# Side-chain swaps in a minibinder for a DUF4376 protein

The starting design was an 82-residue minibinder that laid one strand alongside a target strand and rested its first helix against a neighbouring helix and loop. The target was a DUF4376 domain-containing protein from Pseudomonadota. All structures and binding effects described here were predicted computationally, and none was measured.

Target: MGENQTKRHNNLRGGVYVKSIGKWFHSNDESRQQYTFLRTLDTLPPNLMWKTMDNSFVQLTKAILDELSLQLFLDEQADFTNAERHKAQMEQAESPLDYDFSDGWTETFAEVTDE

Starting design: SLLKAGVTVPNAGDDDDFPQAYLPPGNTFEDLVAFATIAYRLLEGNGKAPSFSKFMNYIRKKAELSDKEFRELRRRVKRLLA

The predicted pose of the binder on its target:
Amino acid sequence: MGENQTKRHNNLRGGVYVKSIGKWFHSNDESRQQYTFLRTLDTLPPNLMWKTMDNSFVQLTKAILDELSLQLFLDEQADFTNAERHKAQMEQAESPLDYDFSDGWTETFAEVTDE
Amino acid sequence: SLLKAGVTVPNAGDDDDFPQAYLPPGNTFEDLVAFATIAYRLLEGNGKAPSFSKFMNYIRKKAELSDKEFRELRRRVKRLLA
Repeated sequence: MGENQTKRHNNLRGGVYVKSIGKWFHSNDESRQQYTFLRTLDTLPPNLMWKTMDNSFVQLTKAILDELSLQLFLDEQADFTNAERHKAQMEQAESPLDYDFSDGWTETFAEVTDE
Repeated sequence: SLLKAGVTVPNAGDDDDFPQAYLPPGNTFEDLVAFATIAYRLLEGNGKAPSFSKFMNYIRKKAELSDKEFRELRRRVKRLLA
């Protein structure tokens, strides 16, 4: 199992931050499928409440779904780029088995709530 | 005409402690029709939808619907899902 691929995989499922409302949304595969479906709808029920990672509910709007989807894409691009950076650096290292993959990843909900 | 109780989307993993979506009490019957239709589609998209009858009975219980309200809701949602 590649440590680089595992870090990227798990990191992308550790939440996505929606800046406009200051809330972290779940980014697991089930949630991503739900967001994709919800974005296909012309309208949402006006008082649909959606559970965020801190267990609070927010009113889910099309604007939030659009921001959420953009941030998921940006996180995916950033972590893909970081994984490629680590791969290139490890291949040039004198001791690739000791290469440290730990830096450069986007934030997760768990990391920001440790303190 | 206003809902007496809120309605959650059932968790496909049998864990009711973590509802993903919620329609609060005080919303209209039309809001419940839309919510139930969307909720069933969400479960279908994740490959976790129960039978339509089982889902509708869940909604009836959670929304504390009368028999009359339930029959109309079931009819409306079935039509929208067709």

On the binder's second strand, Q20 and Y22 made backbone hydrogen bonds to target K51 and M49. Along the binder's first helix, F35, I38 and L42 covered a hydrophobic patch that included target F37, L41, L48 and W50. At the end of that helix, binder N46 and K48 met target E30.

Each candidate was built from the best design so far, which I call the baseline. Swaps always refer to binder residues.

## The hydrophobic patch and its borders

The first candidate combined Q20I, A21I and L23D in the strand with L42V in the helix. Q20 had paired with target K51, A21 had leaned on target W50, L23 had grazed target N47, and L42 had nestled among target Q34, F37, L38 and W50. This variant was predicted to be a far weaker binder than the baseline. No reliable bound arrangement emerged. Shortening the well-surrounded leucine may have hurt, but the blame could not be pinned on one swap.

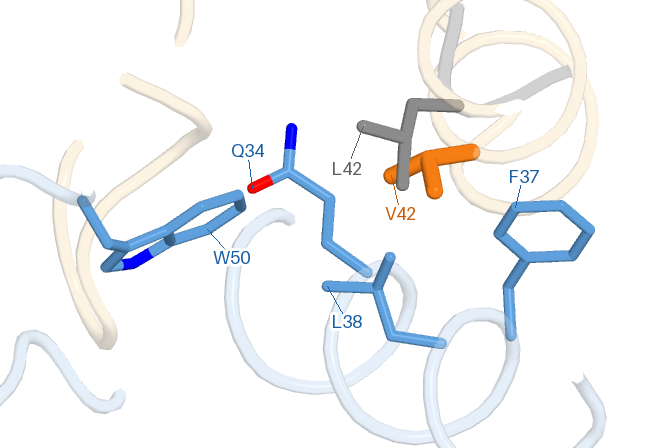
L42V beside target Q34, F37, L38 and W50, with the variant laid onto the earlier pose, the old side chain gray, the new one orange and target residues blue. Throughout, dashed lines are the polar contacts of just the one model drawn; the text counts only contacts that most of the models share.

I38Y changed a helix residue that had rested on target L41 and P45. Following this swap, the binder was expected to hold the target much less tightly. It could not be placed with confidence, probably because a tyrosine ring was too bulky for the space.

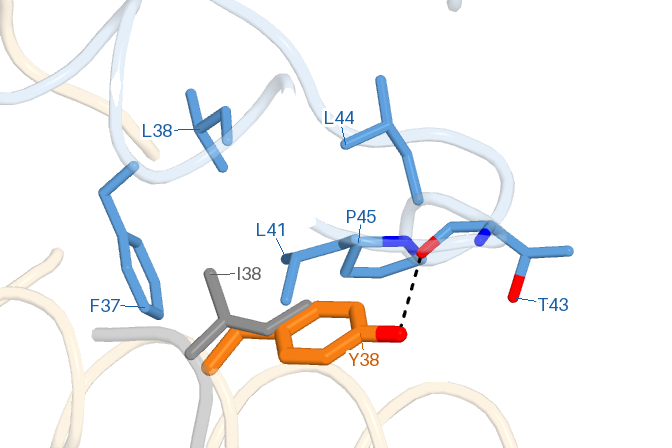
I38Y among target F37, L38, L41 and P45.

P24V replaced the loop proline just past the strand, which had touched target N47 and M49. Relative to the baseline, it was predicted to bind far worse. Its position on the target became uncertain. Proline restricts the backbone, so it may have held a turn that valine could not.

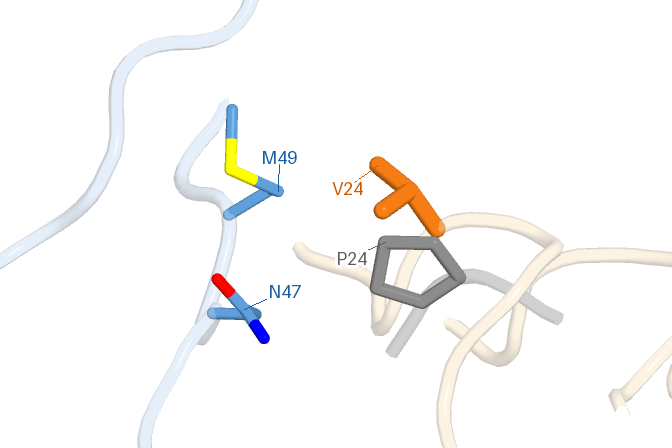
P24V next to target N47 and M49.

I38V removed a methyl group from the isoleucine facing target L41 and P45. Predicted affinity improved, and this became the baseline. Valine kept both contacts, while binder A34 reached target P45 and binder P24 left target N47. A smaller side chain plausibly let the helix settle closer, which also fitted the tyrosine result.

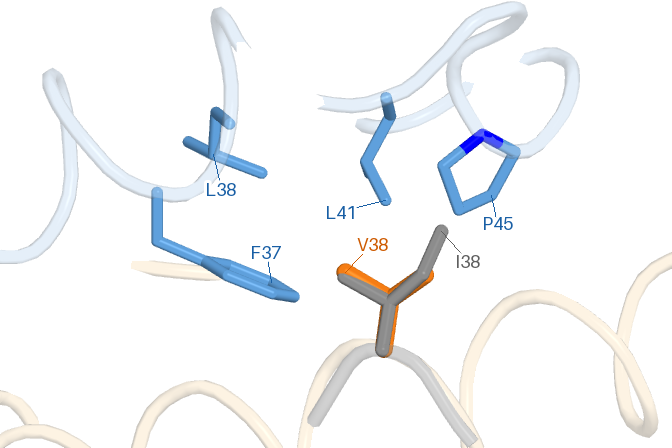
I38V with target F37, L38, L41 and P45.

N46Y altered the end of the helix, where asparagine had hydrogen-bonded to target Q33, Q34 and the backbone of E30. The variant was modelled as much the weaker binder. Tyrosine still lay against target E30 but made none of those bonds, suggesting that contact alone was not enough here.

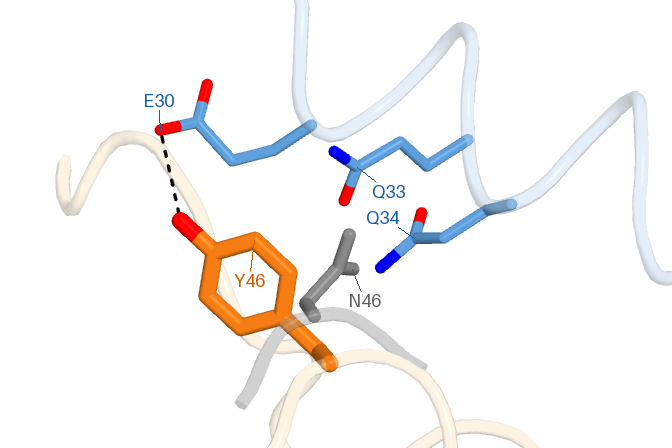
N46Y near target E30, Q33 and Q34.

F35R put arginine in place of the helix phenylalanine that had covered target L48. With this swap, the computed binding was far looser. No dependable complex was found, likely because a flexible, charged side chain made a poor partner for leucine.

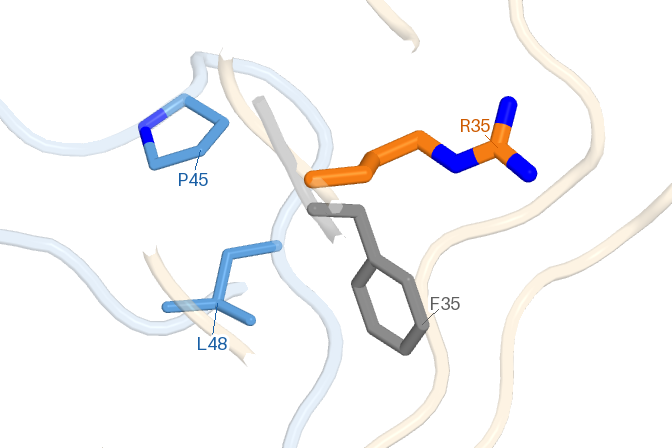
F35R beside target P45 and L48.

## The strand near target W50 and K51

Q20W changed the side chain at a position that had engaged target K51 through its backbone. Against the baseline, it was predicted to bind about the same, and it was not kept. Tryptophan preserved the hydrogen bond and lay against target K51 and F57, and the salt bridge from binder K48 to target E30 reappeared. The contacts did not explain why this brought no benefit.

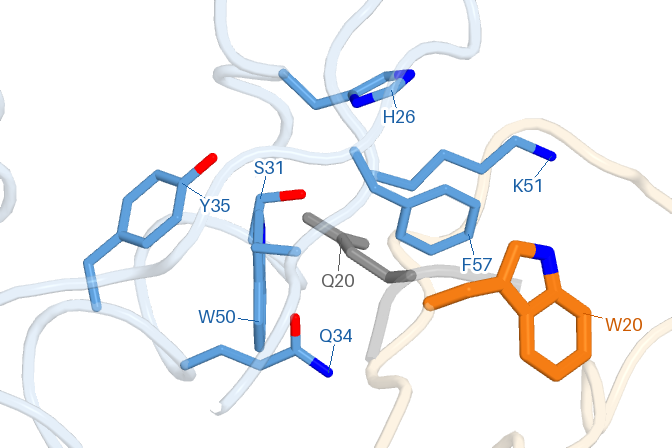
Q20W amid target Q34, W50, K51 and F57.

Q20F placed a different ring at that same position opposite target K51. Computed affinity rose, so Q20F joined I38V in the baseline. The backbone bond survived, and phenylalanine contacted target Q34 and W50. The K48 salt bridge appeared here too, so the ring's placement against target W50 was the likelier reason it outdid tryptophan.

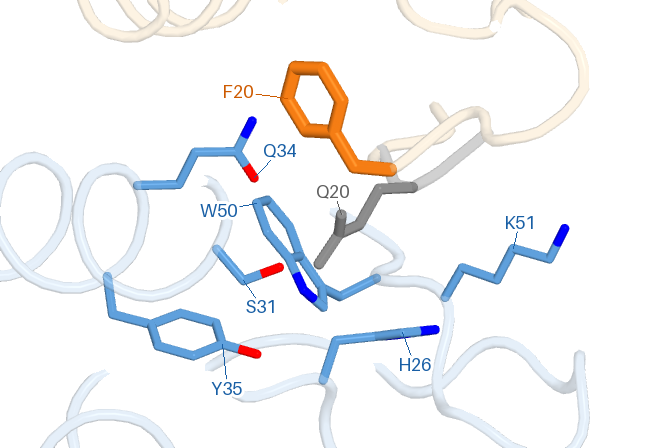
Q20F amid target H26, Q34, W50 and K51.

## Around the target helix

G45I added a side chain to a helix position that had only brushed target Q33. The resulting design was the stronger binder in the predictions and became the baseline. Isoleucine lay across target Q33 and F37, although binder K48 lost its salt bridge. It probably covered nonpolar surface that glycine had left open, and may also have steadied the helix.

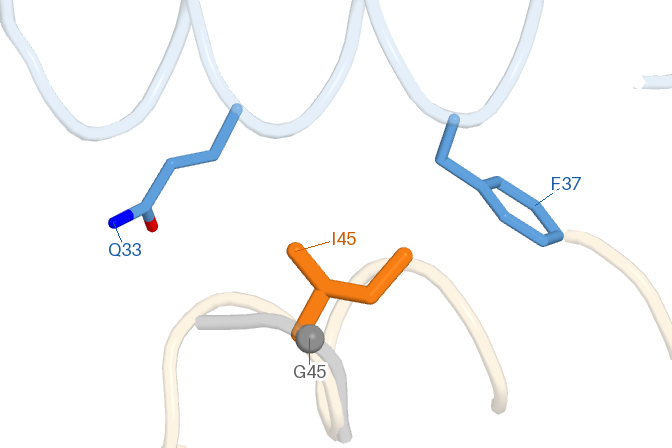
G45I facing target Q33 and F37.

N46Q added a methylene to the side chain that had bonded to target E30, Q33 and Q34. After this swap, the binder was expected to bind less tightly. Glutamine kept the bond to the target E30 backbone and still touched Q34, but lost the bonds to both target glutamines. The extra length seemed to put the amide out of register.

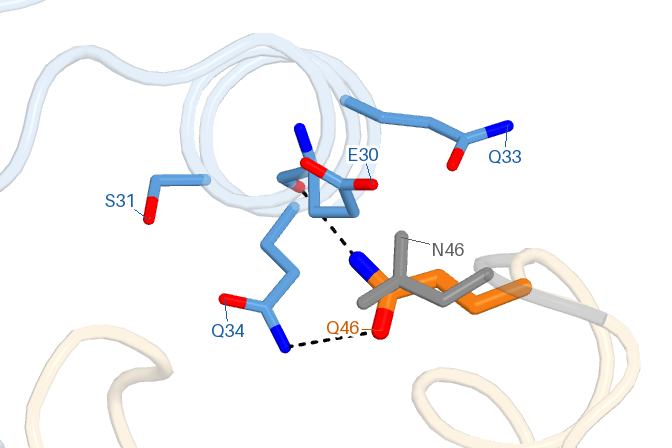
N46Q with target E30, S31, Q33 and Q34.

N11L changed a loop residue that had no lasting contact with the target. Compared with the baseline, its predicted binding was about the same, so it was set aside. Leucine reached target Q34 and W50, but perhaps added little where binder F20 and L42 already sat.

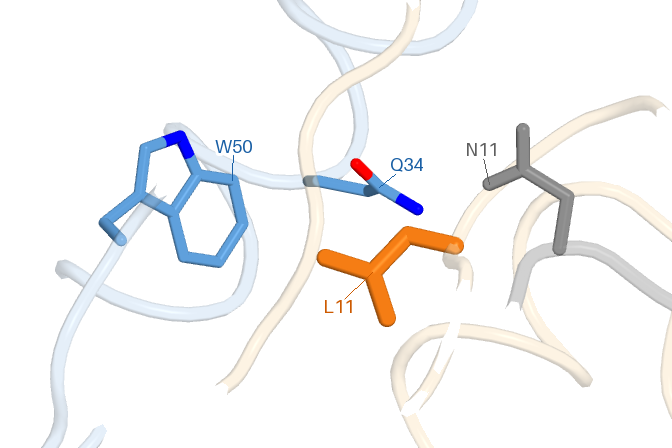
N11L beside target Q34 and W50.

N46M exchanged the asparagine bonded to target E30, Q33 and Q34 for a nonpolar side chain. Modelled affinity was reduced. Methionine touched only target Q34, while binder F20 left target W50 and binder P19 moved against target S31 and W50. As with tyrosine and glutamine, lost hydrogen bonds were the likely cost.

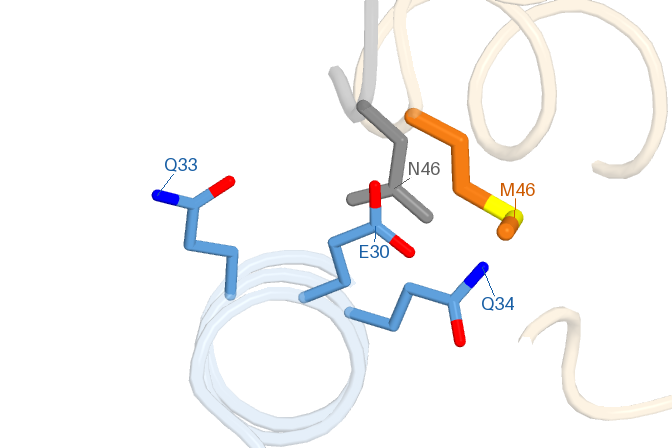
N46M near target E30, Q33 and Q34.

## The strand near target M49

Y22M replaced the tyrosine that had paired with the backbone of target M49 and lain against target M49 and F57. This candidate was computed to be by far the weaker binder. The binder shifted, methionine only skimmed target M49, and the backbone bond from binder F20 to target K51 disappeared. The ring had probably helped hold the paired strands in place.

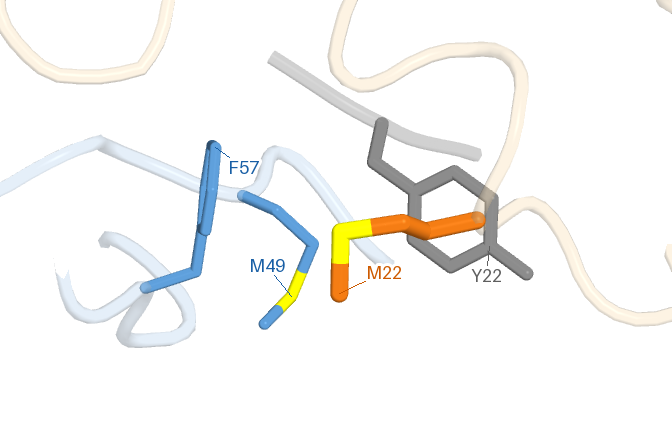
Y22M with target M49 and F57, the old binder laid onto the new pose.

L23K put a charge on the next strand residue, which had rested against target N47. Following the swap, binding was predicted to be much less tight. Lysine found no steady partner, the binder moved, and the backbone bonds to target M49 and K51 were lost. Leucine may have supported the strand from within the binder's own fold.

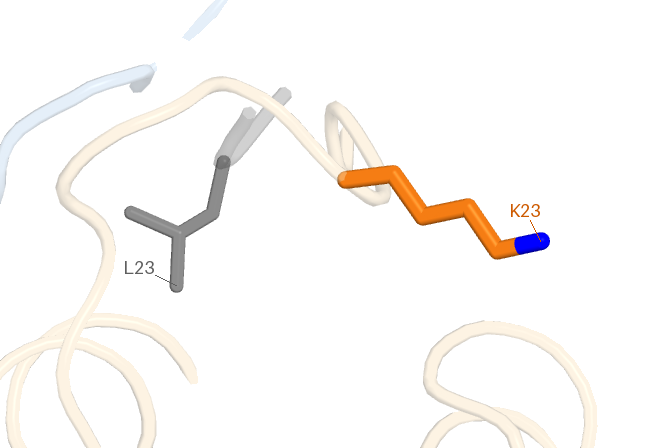
L23K with the old binder laid onto the new pose and no target residue close enough to draw.

## The loop before the strand and its surroundings

F18E changed a loop residue that had made only glancing contact with target K51. Relative to the baseline, it was expected to bind about equally well, and it was not retained. Glutamate formed a salt bridge with that lysine. Exposed ion pairs often do little more than repay the cost of shedding water, which may have been the case here.

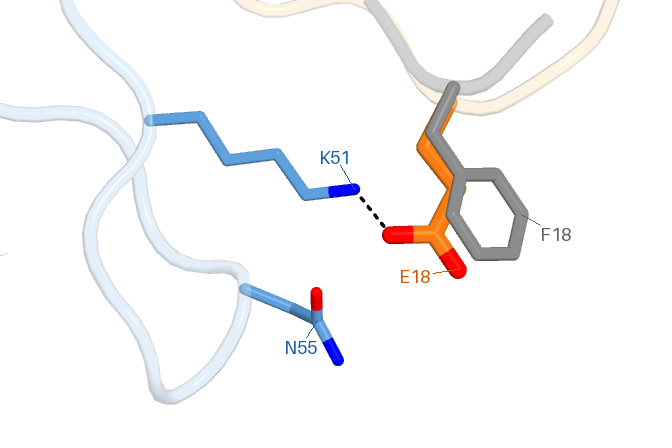
F18E near target K51 and N55.

The next candidate combined N11L, F18G, F20Q and A82Q. Binder N11 and A82 had lacked steady target contacts, F18 had grazed target K51, and F20 had touched target W50 while pairing with target K51. Predicted affinity improved, and all four swaps entered the baseline.

L11 met target Q34 and W50, while the restored Q20 kept its backbone bond and lay against target K51 and F57. G18 made only faint contact, and Q82 none that lasted. Binder D16 and D17 gained backbone hydrogen bonds to target K51 and H26, respectively, and binder P19 settled on that histidine. Meanwhile, binder N46 lost its bonds to target Q33 and Q34. Glycine may have let the loop bend toward the target as L11 took over from F20, but no single swap could be credited, and N11L alone had been neutral.

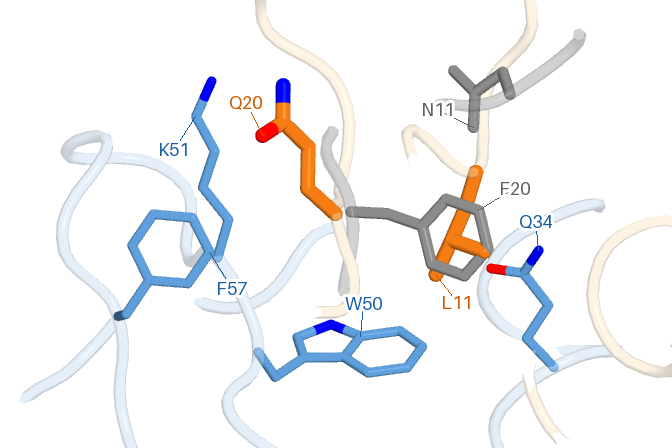
F20Q and N11L with target Q34, W50, K51 and F57.

Another candidate combined D16F, E30K, K61E and R71K. Binder D16 had made a backbone hydrogen bond to target K51, whereas the binder's own E30, K61 and R71, all in helices, had no steady target contact. The variant was predicted to be neither clearly stronger nor weaker, so the baseline stood. F16 kept the bond, the other three stayed off the interface, and binder L11 lost touch with target Q34. The bond presumably depended little on the side chain at position 16.

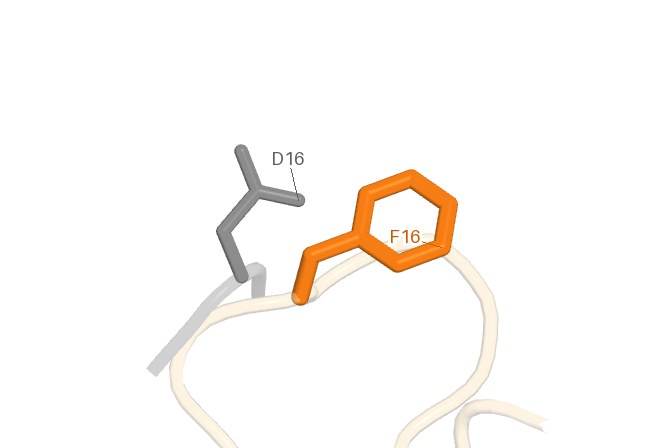
D16F with no target residue close enough to draw.

## The whole interface

The best design carried N11L, F18G, I38V, G45I and A82Q, with position 20 back at glutamine. It was predicted to bind far better than the start, and its interface was modelled with confidence.

Final design: SLLKAGVTVPLAGDDDDGPQAYLPPGNTFEDLVAFATVAYRLLEINGKAPSFSKFMNYIRKKAELSDKEFRELRRRVKRLLQ

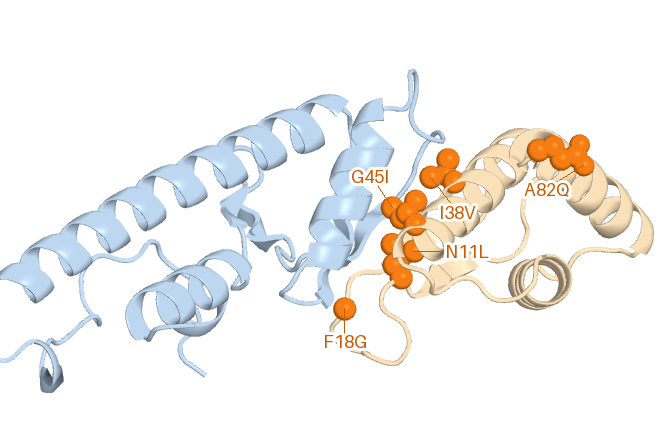
The final complex, with the target pale blue, the binder pale orange and side chains that differ from the start as orange spheres.

The predictions favored a binder strand paired with target M49 and K51, supported by aromatic Y22, hydrophobic L23 and proline at 24. Binder position 20 depended on its surroundings: phenylalanine helped with the original loop, while glutamine served alongside L11 and G18, with the loop reaching target H26.

On the binder helix, they favored nonpolar side chains sized to fit: F35 on target L48, a small valine at 38 on target L41 and P45, and isoleucine at 45 on target Q33 and F37. Binder L42 sat at the centre of the patch, though it was never swapped alone. At the polar end, by target E30, asparagine at 46 outranked every alternative tried.

The changes they disfavored were a bulky ring at binder position 38, positive charge at 23 or 35, a longer side chain at 46, and loss of the ring at 22 or 24. An extra contact or salt bridge did not by itself guarantee better predicted binding.